# Mutating a helical minibinder against ribosomal protein uL13

The target was the large ribosomal subunit protein uL13 from the DPANN group of archaea, or possibly one domain of it. The binding site spanned helices, short strands and loops, mixing nonpolar side chains with charged ones.

Target sequence: MNNQIIIDASNTVLGRLASYVAKQALLGKSVIILNCDDVLITGNRKNIYLEYRTNVTRGGSGLKGPKIPRKSTERYVKRTVRGMLSHKQQRGRDALNRIRCYSQIPQEYVQSSKTTLPRQISHASLKLSELLREA

Starting binder, 79 residues: SREERRELIYRLLLSVFYDMMEFRAELDGLSEEQLKRAWEEFEEKAEELFKKAKNNPELFDRMWEELERIFDEAIKRNQ

Predicted starting complex, target first:
Amino acid sequence: MNNQIIIDASNTVLGRLASYVAKQALLGKSVIILNCDDVLITGNRKNIYLEYRTNVTRGGSGLKGPKIPRKSTERYVKRTVRGMLSHKQQRGRDALNRIRCYSQIPQEYVQSSKTTLPRQISHASLKLSELLREA
Amino acid sequence: SREERRELIYRLLLSVFYDMMEFRAELDGLSEEQLKRAWEEFEEKAEELFKKAKNNPELFDRMWEELERIFDEAIKRNQ
Repeated sequence: MNNQIIIDASNTVLGRLASYVAKQALLGKSVIILNCDDVLITGNRKNIYLEYRTNVTRGGSGLKGPKIPRKSTERYVKRTVRGMLSHKQQRGRDALNRIRCYSQIPQEYVQSSKTTLPRQISHASLKLSELLREA
Repeated sequence: SREERRELIYRLLLSVFYDMMEFRAELDGLSEEQLKRAWEEFEEKAEELFKKAKNNPELFDRMWEELERIFDEAIKRNQ
């Protein structure tokens, strides 16, 4: 069986991405996740859609200077997958070590065949990179 | 306002934690009723956390870590 899966995570909802990745890693596969910057965060879709469409701005704060993000998008994706794995068991820890995440597409994977997950069309979503910069 | 944006971010984080809890319930063998109780406990404590965090920038910056702690306790207590 093929031992590696390469995923283009663009426009994929974080929770759905993370659960799929966790399942594949628990089966023993090495998982490469690309384009974490373009992963989507969604919530209560009815309420968030209404607020998002009416209230979206670039951060509303008076803070003007750049702030260095505490965590990168690939770390957040891996953290979400980590939360889905049981760290009490060695197989969960081993599965986590089989996962590598990238914010964009490194040169070594540009030519690789990439799997995409079925994209959920959401009325309200926010890219993970935007969430991290504006929080 | 900043508070309104923080509430939006909080709601988005809840969606992620809901997906995480469903997946963990499957892995850990929780019944539908155990999952419901774990989610209700998590949601109650997450709301208490957010009430404190929405006007406290330092706590809001740590909110993911605090939500993870609440999540793990809710799963463990309802196994």

All structures and binding effects described here were computed, and none was measured in a laboratory. The binder faced the target with its first and third helices. Each round mutated the best design so far and was compared with it.

## Round 1: p.Leu12Gln + p.Trp64Phe

With p.Leu12Gln + p.Trp64Phe, predicted binding was weaker. Leu12, in helix 1, had packed against target Ile41, Thr42 and Ile48, and Trp64, in helix 3, against target Tyr76, Arg79 and Thr80. The variant could not be placed reliably. Either the added polarity or the smaller ring might have been responsible.

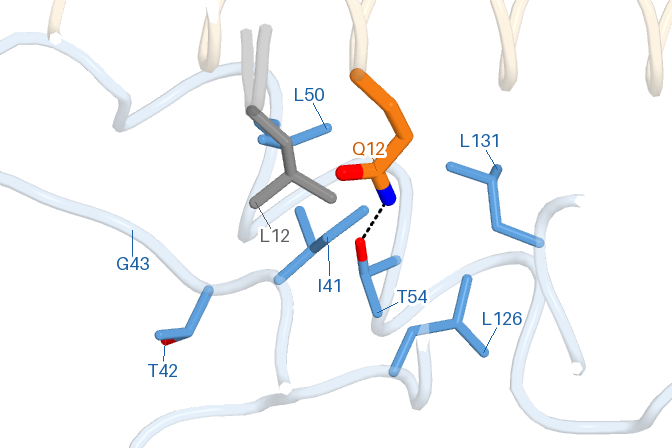
p.Leu12Gln near target Ile41, Thr42 and Leu126, with the old side chain gray, the new one orange and target residues blue. Each close-up shows one of several predicted models, with close polar atoms joined by dashes; the text goes by what most predictions agree on, which may be fewer bonds.

## Round 2: p.Arg24Val + p.Phe60Ile

The pair p.Arg24Val + p.Phe60Ile was predicted to diminish binding greatly. Arg24, in helix 1, had hydrogen-bonded to the backbone of target Gly83 and lain against Gly83 and Met84, while Phe60, in helix 3, only grazed target Ala135. No dependable pose emerged. Valine's side chain cannot donate a hydrogen bond, a plausible cost, although neither mutation was tested alone.

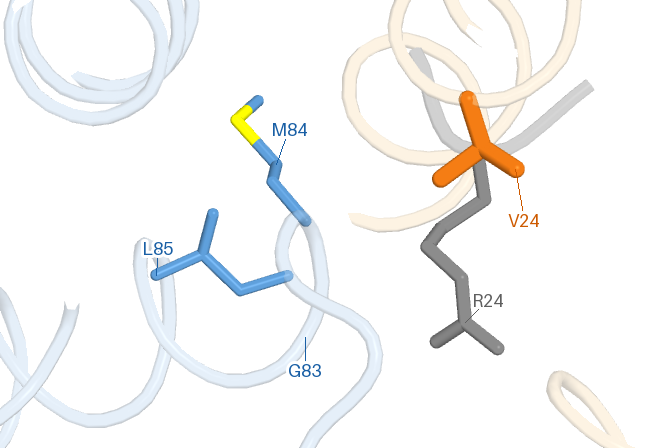
p.Arg24Val beside target Gly83, Met84 and Leu85.

## Round 3: p.Tyr10Phe

After p.Tyr10Phe, the modelled interaction got stronger, and the mutation was kept. Neither residue at this helix 1 position touched the target consistently, and binder Trp64 lost its contact with target Arg79. The contacts therefore did not explain the gain from removing a hydroxyl group.

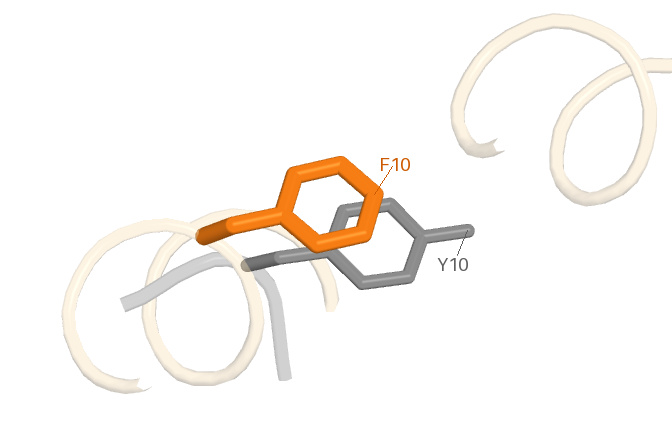
p.Tyr10Phe, with no target residue close enough to draw.

## Round 4: p.Leu8Phe

The p.Leu8Phe variant was predicted to bind worse. Leu8, in helix 1, had by now only brushed target Tyr52 and Val56, whereas phenylalanine packed against target Tyr49 and Tyr52. The ring may have fitted awkwardly, but the added aromatic contact gave no clear reason for the loss.

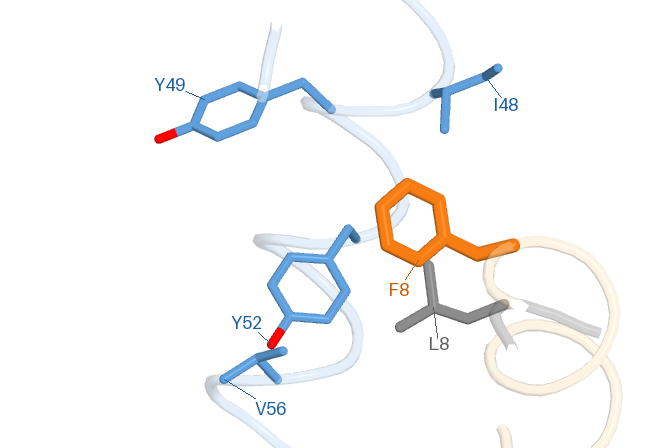
p.Leu8Phe among target Ile48, Tyr49, Tyr52 and Val56.

## Round 5: p.Pro57Ala + p.Glu65Asp

Predicted binding was much weaker with p.Pro57Ala + p.Glu65Asp. In helix 3, Pro57 had made no lasting target contact, and Glu65 had only just reached target Arg79. The variant's placement was uncertain. Aspartate shortens the charge's reach and alanine frees the backbone, but this round could not separate those effects.

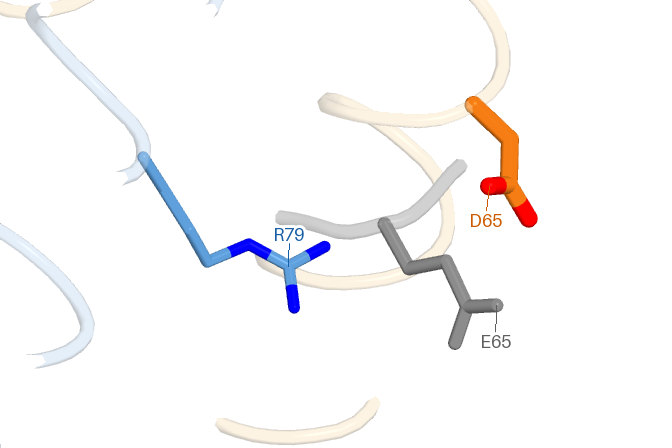
p.Glu65Asp near target Arg79, with the variant laid onto the earlier design's pose.

## Round 6: p.Pro57Ala

Alone, p.Pro57Ala was predicted to diminish binding sharply. Neither proline nor alanine held a target contact, yet the binder shifted. Proline restricts backbone geometry and may have helped position helix 3. Since this mutation sufficed for a large loss, the previous result could not be pinned on p.Glu65Asp.

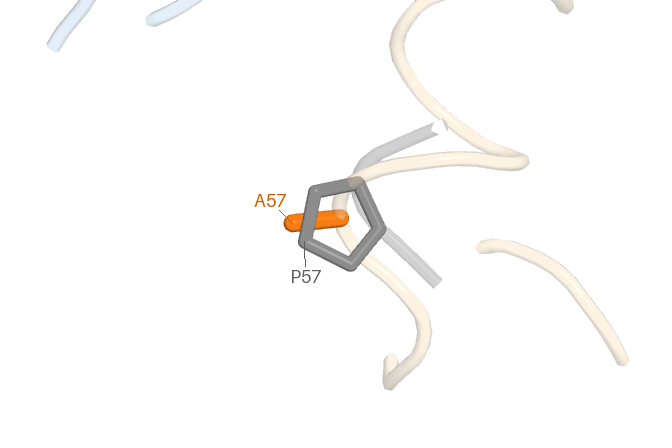
p.Pro57Ala, with no target residue within drawing range.

## Round 7: p.Arg11Gln

The modelled interaction got weaker with p.Arg11Gln. Arg11, in helix 1, had lightly touched target Ile48 and Tyr52, and glutamine packed against Ile48. Losing a positive charge near target Glu51 might have mattered, but their salt bridge, seen in the starting design, was already absent.

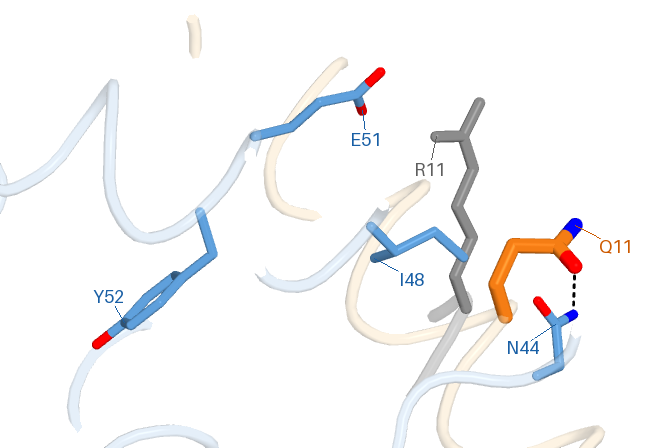
p.Arg11Gln near target Asn44, Ile48, Glu51 and Tyr52.

## Round 8: p.Leu27Glu + p.Lys52Glu

Together, p.Leu27Glu + p.Lys52Glu were predicted to boost binding, and both were carried forward. Leu27, in helix 1, had rested against target Arg91, and glutamate formed a salt bridge with it. Position 52, in helix 2, had no steady target contact before or after.

Elsewhere, binder Arg24 gained packing against target Met84, binder Asp28 a hydrogen bond to target Ser86, and binder Glu65 a salt bridge to target Arg75. Pairing an acid with arginine offered a likely explanation, though the credit could not be divided between the mutations.

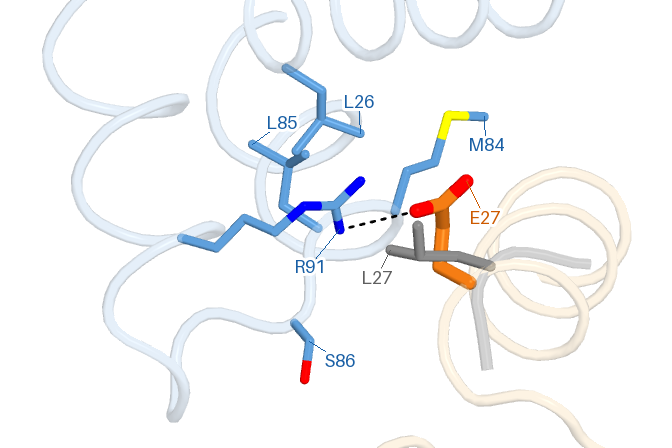
p.Leu27Glu near target Leu26, Ser86 and Arg91.

## Round 9: p.Trp64Gln

With p.Trp64Gln, the design was predicted to bind far worse. Tryptophan had packed against target Tyr76. Glutamine hydrogen-bonded to Tyr76 and touched both it and target Arg79, but the pose moved. Binder Leu12 picked up target Leu50, while binder Glu65 lost its bridge to target Arg75. A hydrogen bond apparently could not replace the broad indole ring.

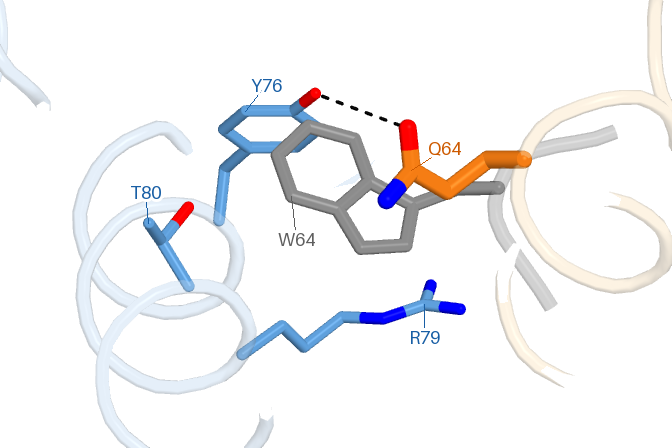
p.Trp64Gln beside target Tyr76, Arg79 and Thr80.

## Round 10: p.Met20Leu

Predicted binding became much weaker with p.Met20Leu. Met20, in helix 1, had nestled against target Thr80, Gly83 and Met84, and the leucine variant had no credible pose. Both side chains are nonpolar, so shape probably mattered: flexible, unbranched methionine can settle where branched leucine cannot.

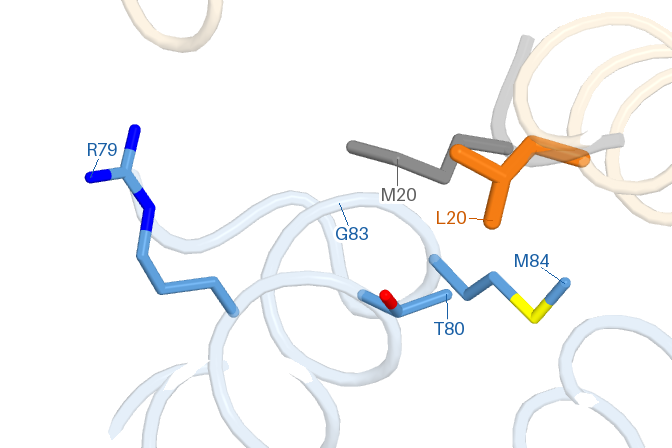
p.Met20Leu facing target Thr80, Gly83 and Met84.

## Round 11: p.Ser15Gln + p.Glu65Tyr

The combination p.Ser15Gln + p.Glu65Tyr was predicted to diminish binding. Ser15, in helix 1, had hydrogen-bonded to the backbone of target Thr42, whereas the longer glutamine merely skimmed target Thr42, Asn44 and Arg45. Tyr65 traded glutamate's salt bridge with target Arg75 for a hydrogen bond to target Tyr76 and packing against Tyr76 and Arg79. Either lost interaction could have outweighed the new ones.

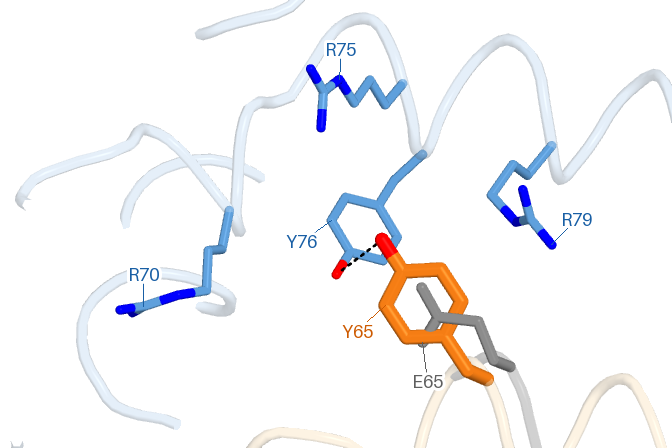
p.Glu65Tyr near target Arg75, Tyr76 and Arg79.

## Round 12: p.Trp64Asn

The modelled interaction got far weaker with p.Trp64Asn. Asparagine kept tryptophan's contact with target Tyr76 and added a hydrogen bond to it, but the binder again moved. Binder Arg5 gained target Leu63, while binder Leu12 lost target Leu126 and binder Glu65 lost its bridge to target Arg75. As with glutamine, a small amide seemed to offer too little nonpolar surface.

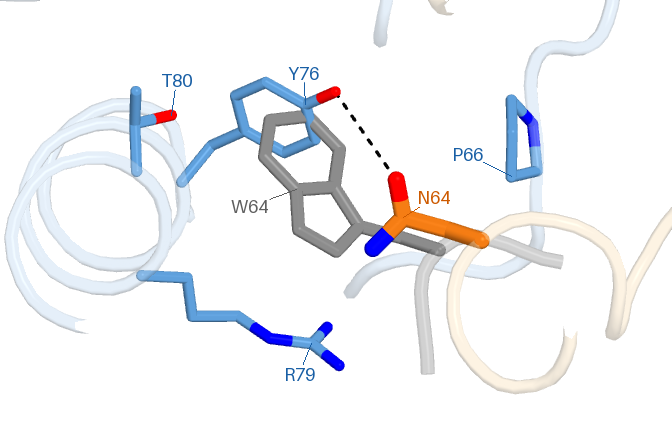
p.Trp64Asn near target Pro66, Tyr76, Arg79 and Thr80.

## Round 13: p.Val16Phe

The p.Val16Phe variant was predicted to bind much worse. Val16, in helix 1, had sat against target Leu14, and with phenylalanine no convincing arrangement was found. The ring was probably too bulky for the space valine occupied.

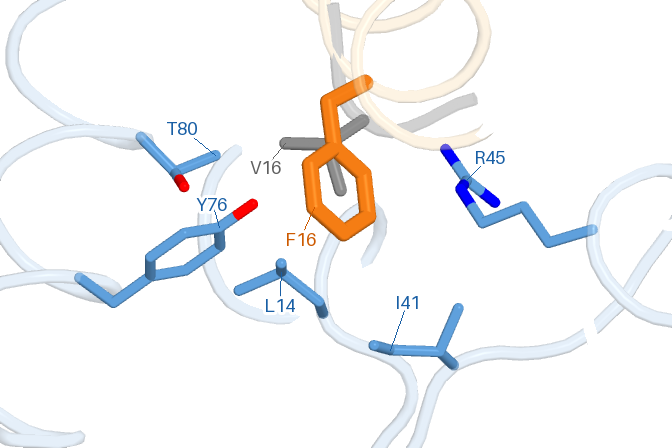
p.Val16Phe among target Leu14, Ile41, Tyr76 and Thr80.

## Round 14: p.Asp61Val

Predicted binding was stronger with p.Asp61Val, which was retained. Asp61, in helix 3, had made a salt bridge and a backbone hydrogen bond with target Lys71, whereas valine only brushed target Ala135. However, binder Trp64 gained packing against target Leu128 and Leu132. Releasing the polar link may have let the tryptophan settle into this nonpolar patch.

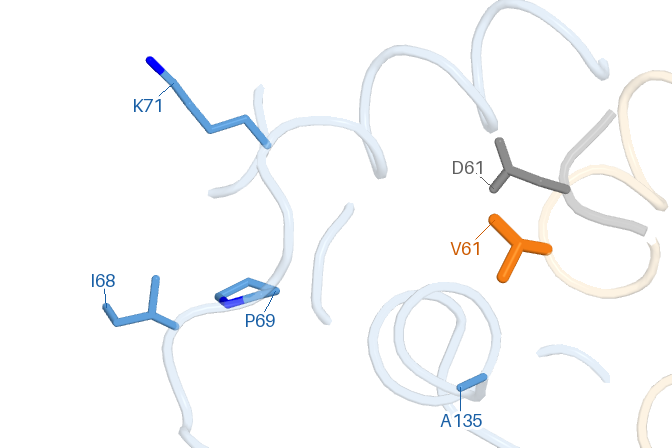
p.Asp61Val near target Ile68, Lys71 and Ala135.

## Round 15: p.Trp64Gln

On this updated design, p.Trp64Gln was predicted to diminish binding greatly. Tryptophan had packed against target Tyr76, Leu128, Leu131 and Leu132, but glutamine kept only Tyr76, adding a hydrogen bond. The pose shifted, and binder Leu13, Phe23 and Asp28 lost contacts with target Leu131, Leu26 and Ser86, respectively. These losses suggested that the ring helped seat the whole binder.

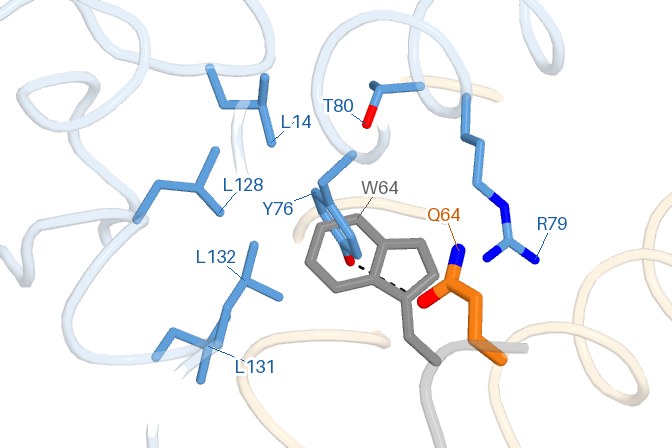
p.Trp64Gln near target Tyr76, Leu128, Leu131 and Leu132.

## Round 16: p.Phe23Leu + p.Asp28Ser

With p.Phe23Leu + p.Asp28Ser, the modelled interaction got much weaker. In helix 1, Phe23 had covered target Ser19, Ala22, Leu26 and Met84, and Asp28 had hydrogen-bonded to target Ser86. The variant had no trustworthy pose. Less nonpolar coverage, a lost hydrogen bond, or both might have been the cause.

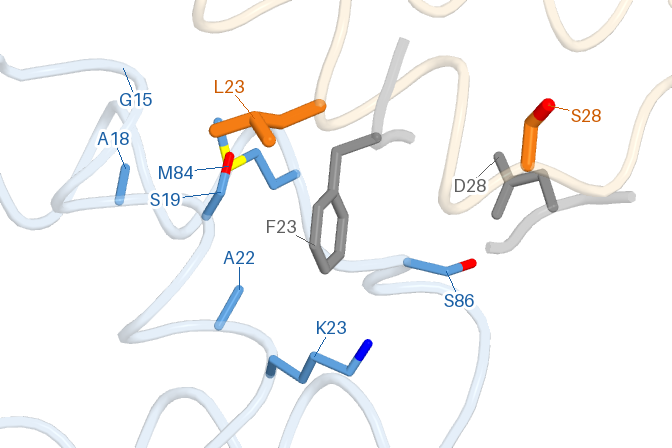
p.Phe23Leu + p.Asp28Ser near target Ser19, Ala22, Met84 and Ser86, with the variant laid onto the earlier design's pose.

## The resulting design

The best design overall came from round 14 and carried p.Tyr10Phe + p.Leu27Glu + p.Lys52Glu + p.Asp61Val. It was predicted to bind far better than the starting design, with a confidently modelled interface.

Final binder: SREERRELIFRLLLSVFYDMMEFRAEEDGLSEEQLKRAWEEFEEKAEELFKEAKNNPELFVRMWEELERIFDEAIKRNQ

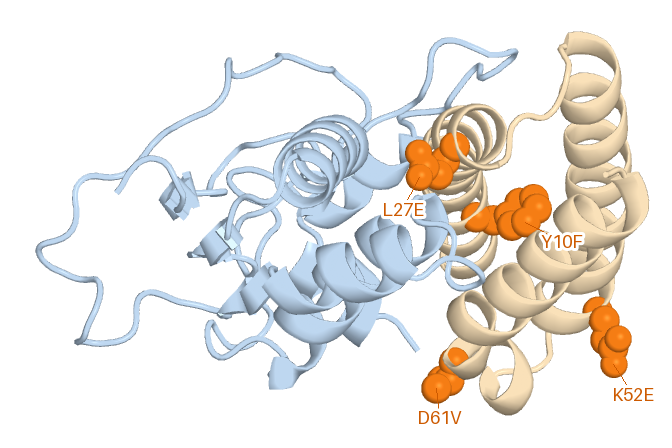
The whole final complex, with the target pale blue, the binder pale orange and side chains that differ from the start as orange spheres.

## What this target wants from a binder

The predictions favored a closely fitted nonpolar core. Single mutations supported a large aromatic at binder position 64, against target Tyr76, Leu128, Leu131 and Leu132. They also supported compact valine at 16, against target Leu14, and flexible methionine at 20, against target Thr80, Gly83 and Met84. Binder Leu12 and Phe23 extended this core, but were changed only in pairs.

Around the core, the favored design hydrogen-bonded binder Ser15 and Arg24 to the backbone of target Thr42 and Gly83, and binder Asp28 to target Ser86. An acid at binder position 27 met target Arg91. None of these was tested alone. The predictions also preferred binder Phe10, Pro57 and Val61, despite little or no target contact.

They disfavored small amides at binder position 64, phenylalanine at 8 or 16, leucine at 20, glutamine at 11 and alanine at 57. Above all, they argued against trading well-fitted nonpolar packing for an extra hydrogen bond.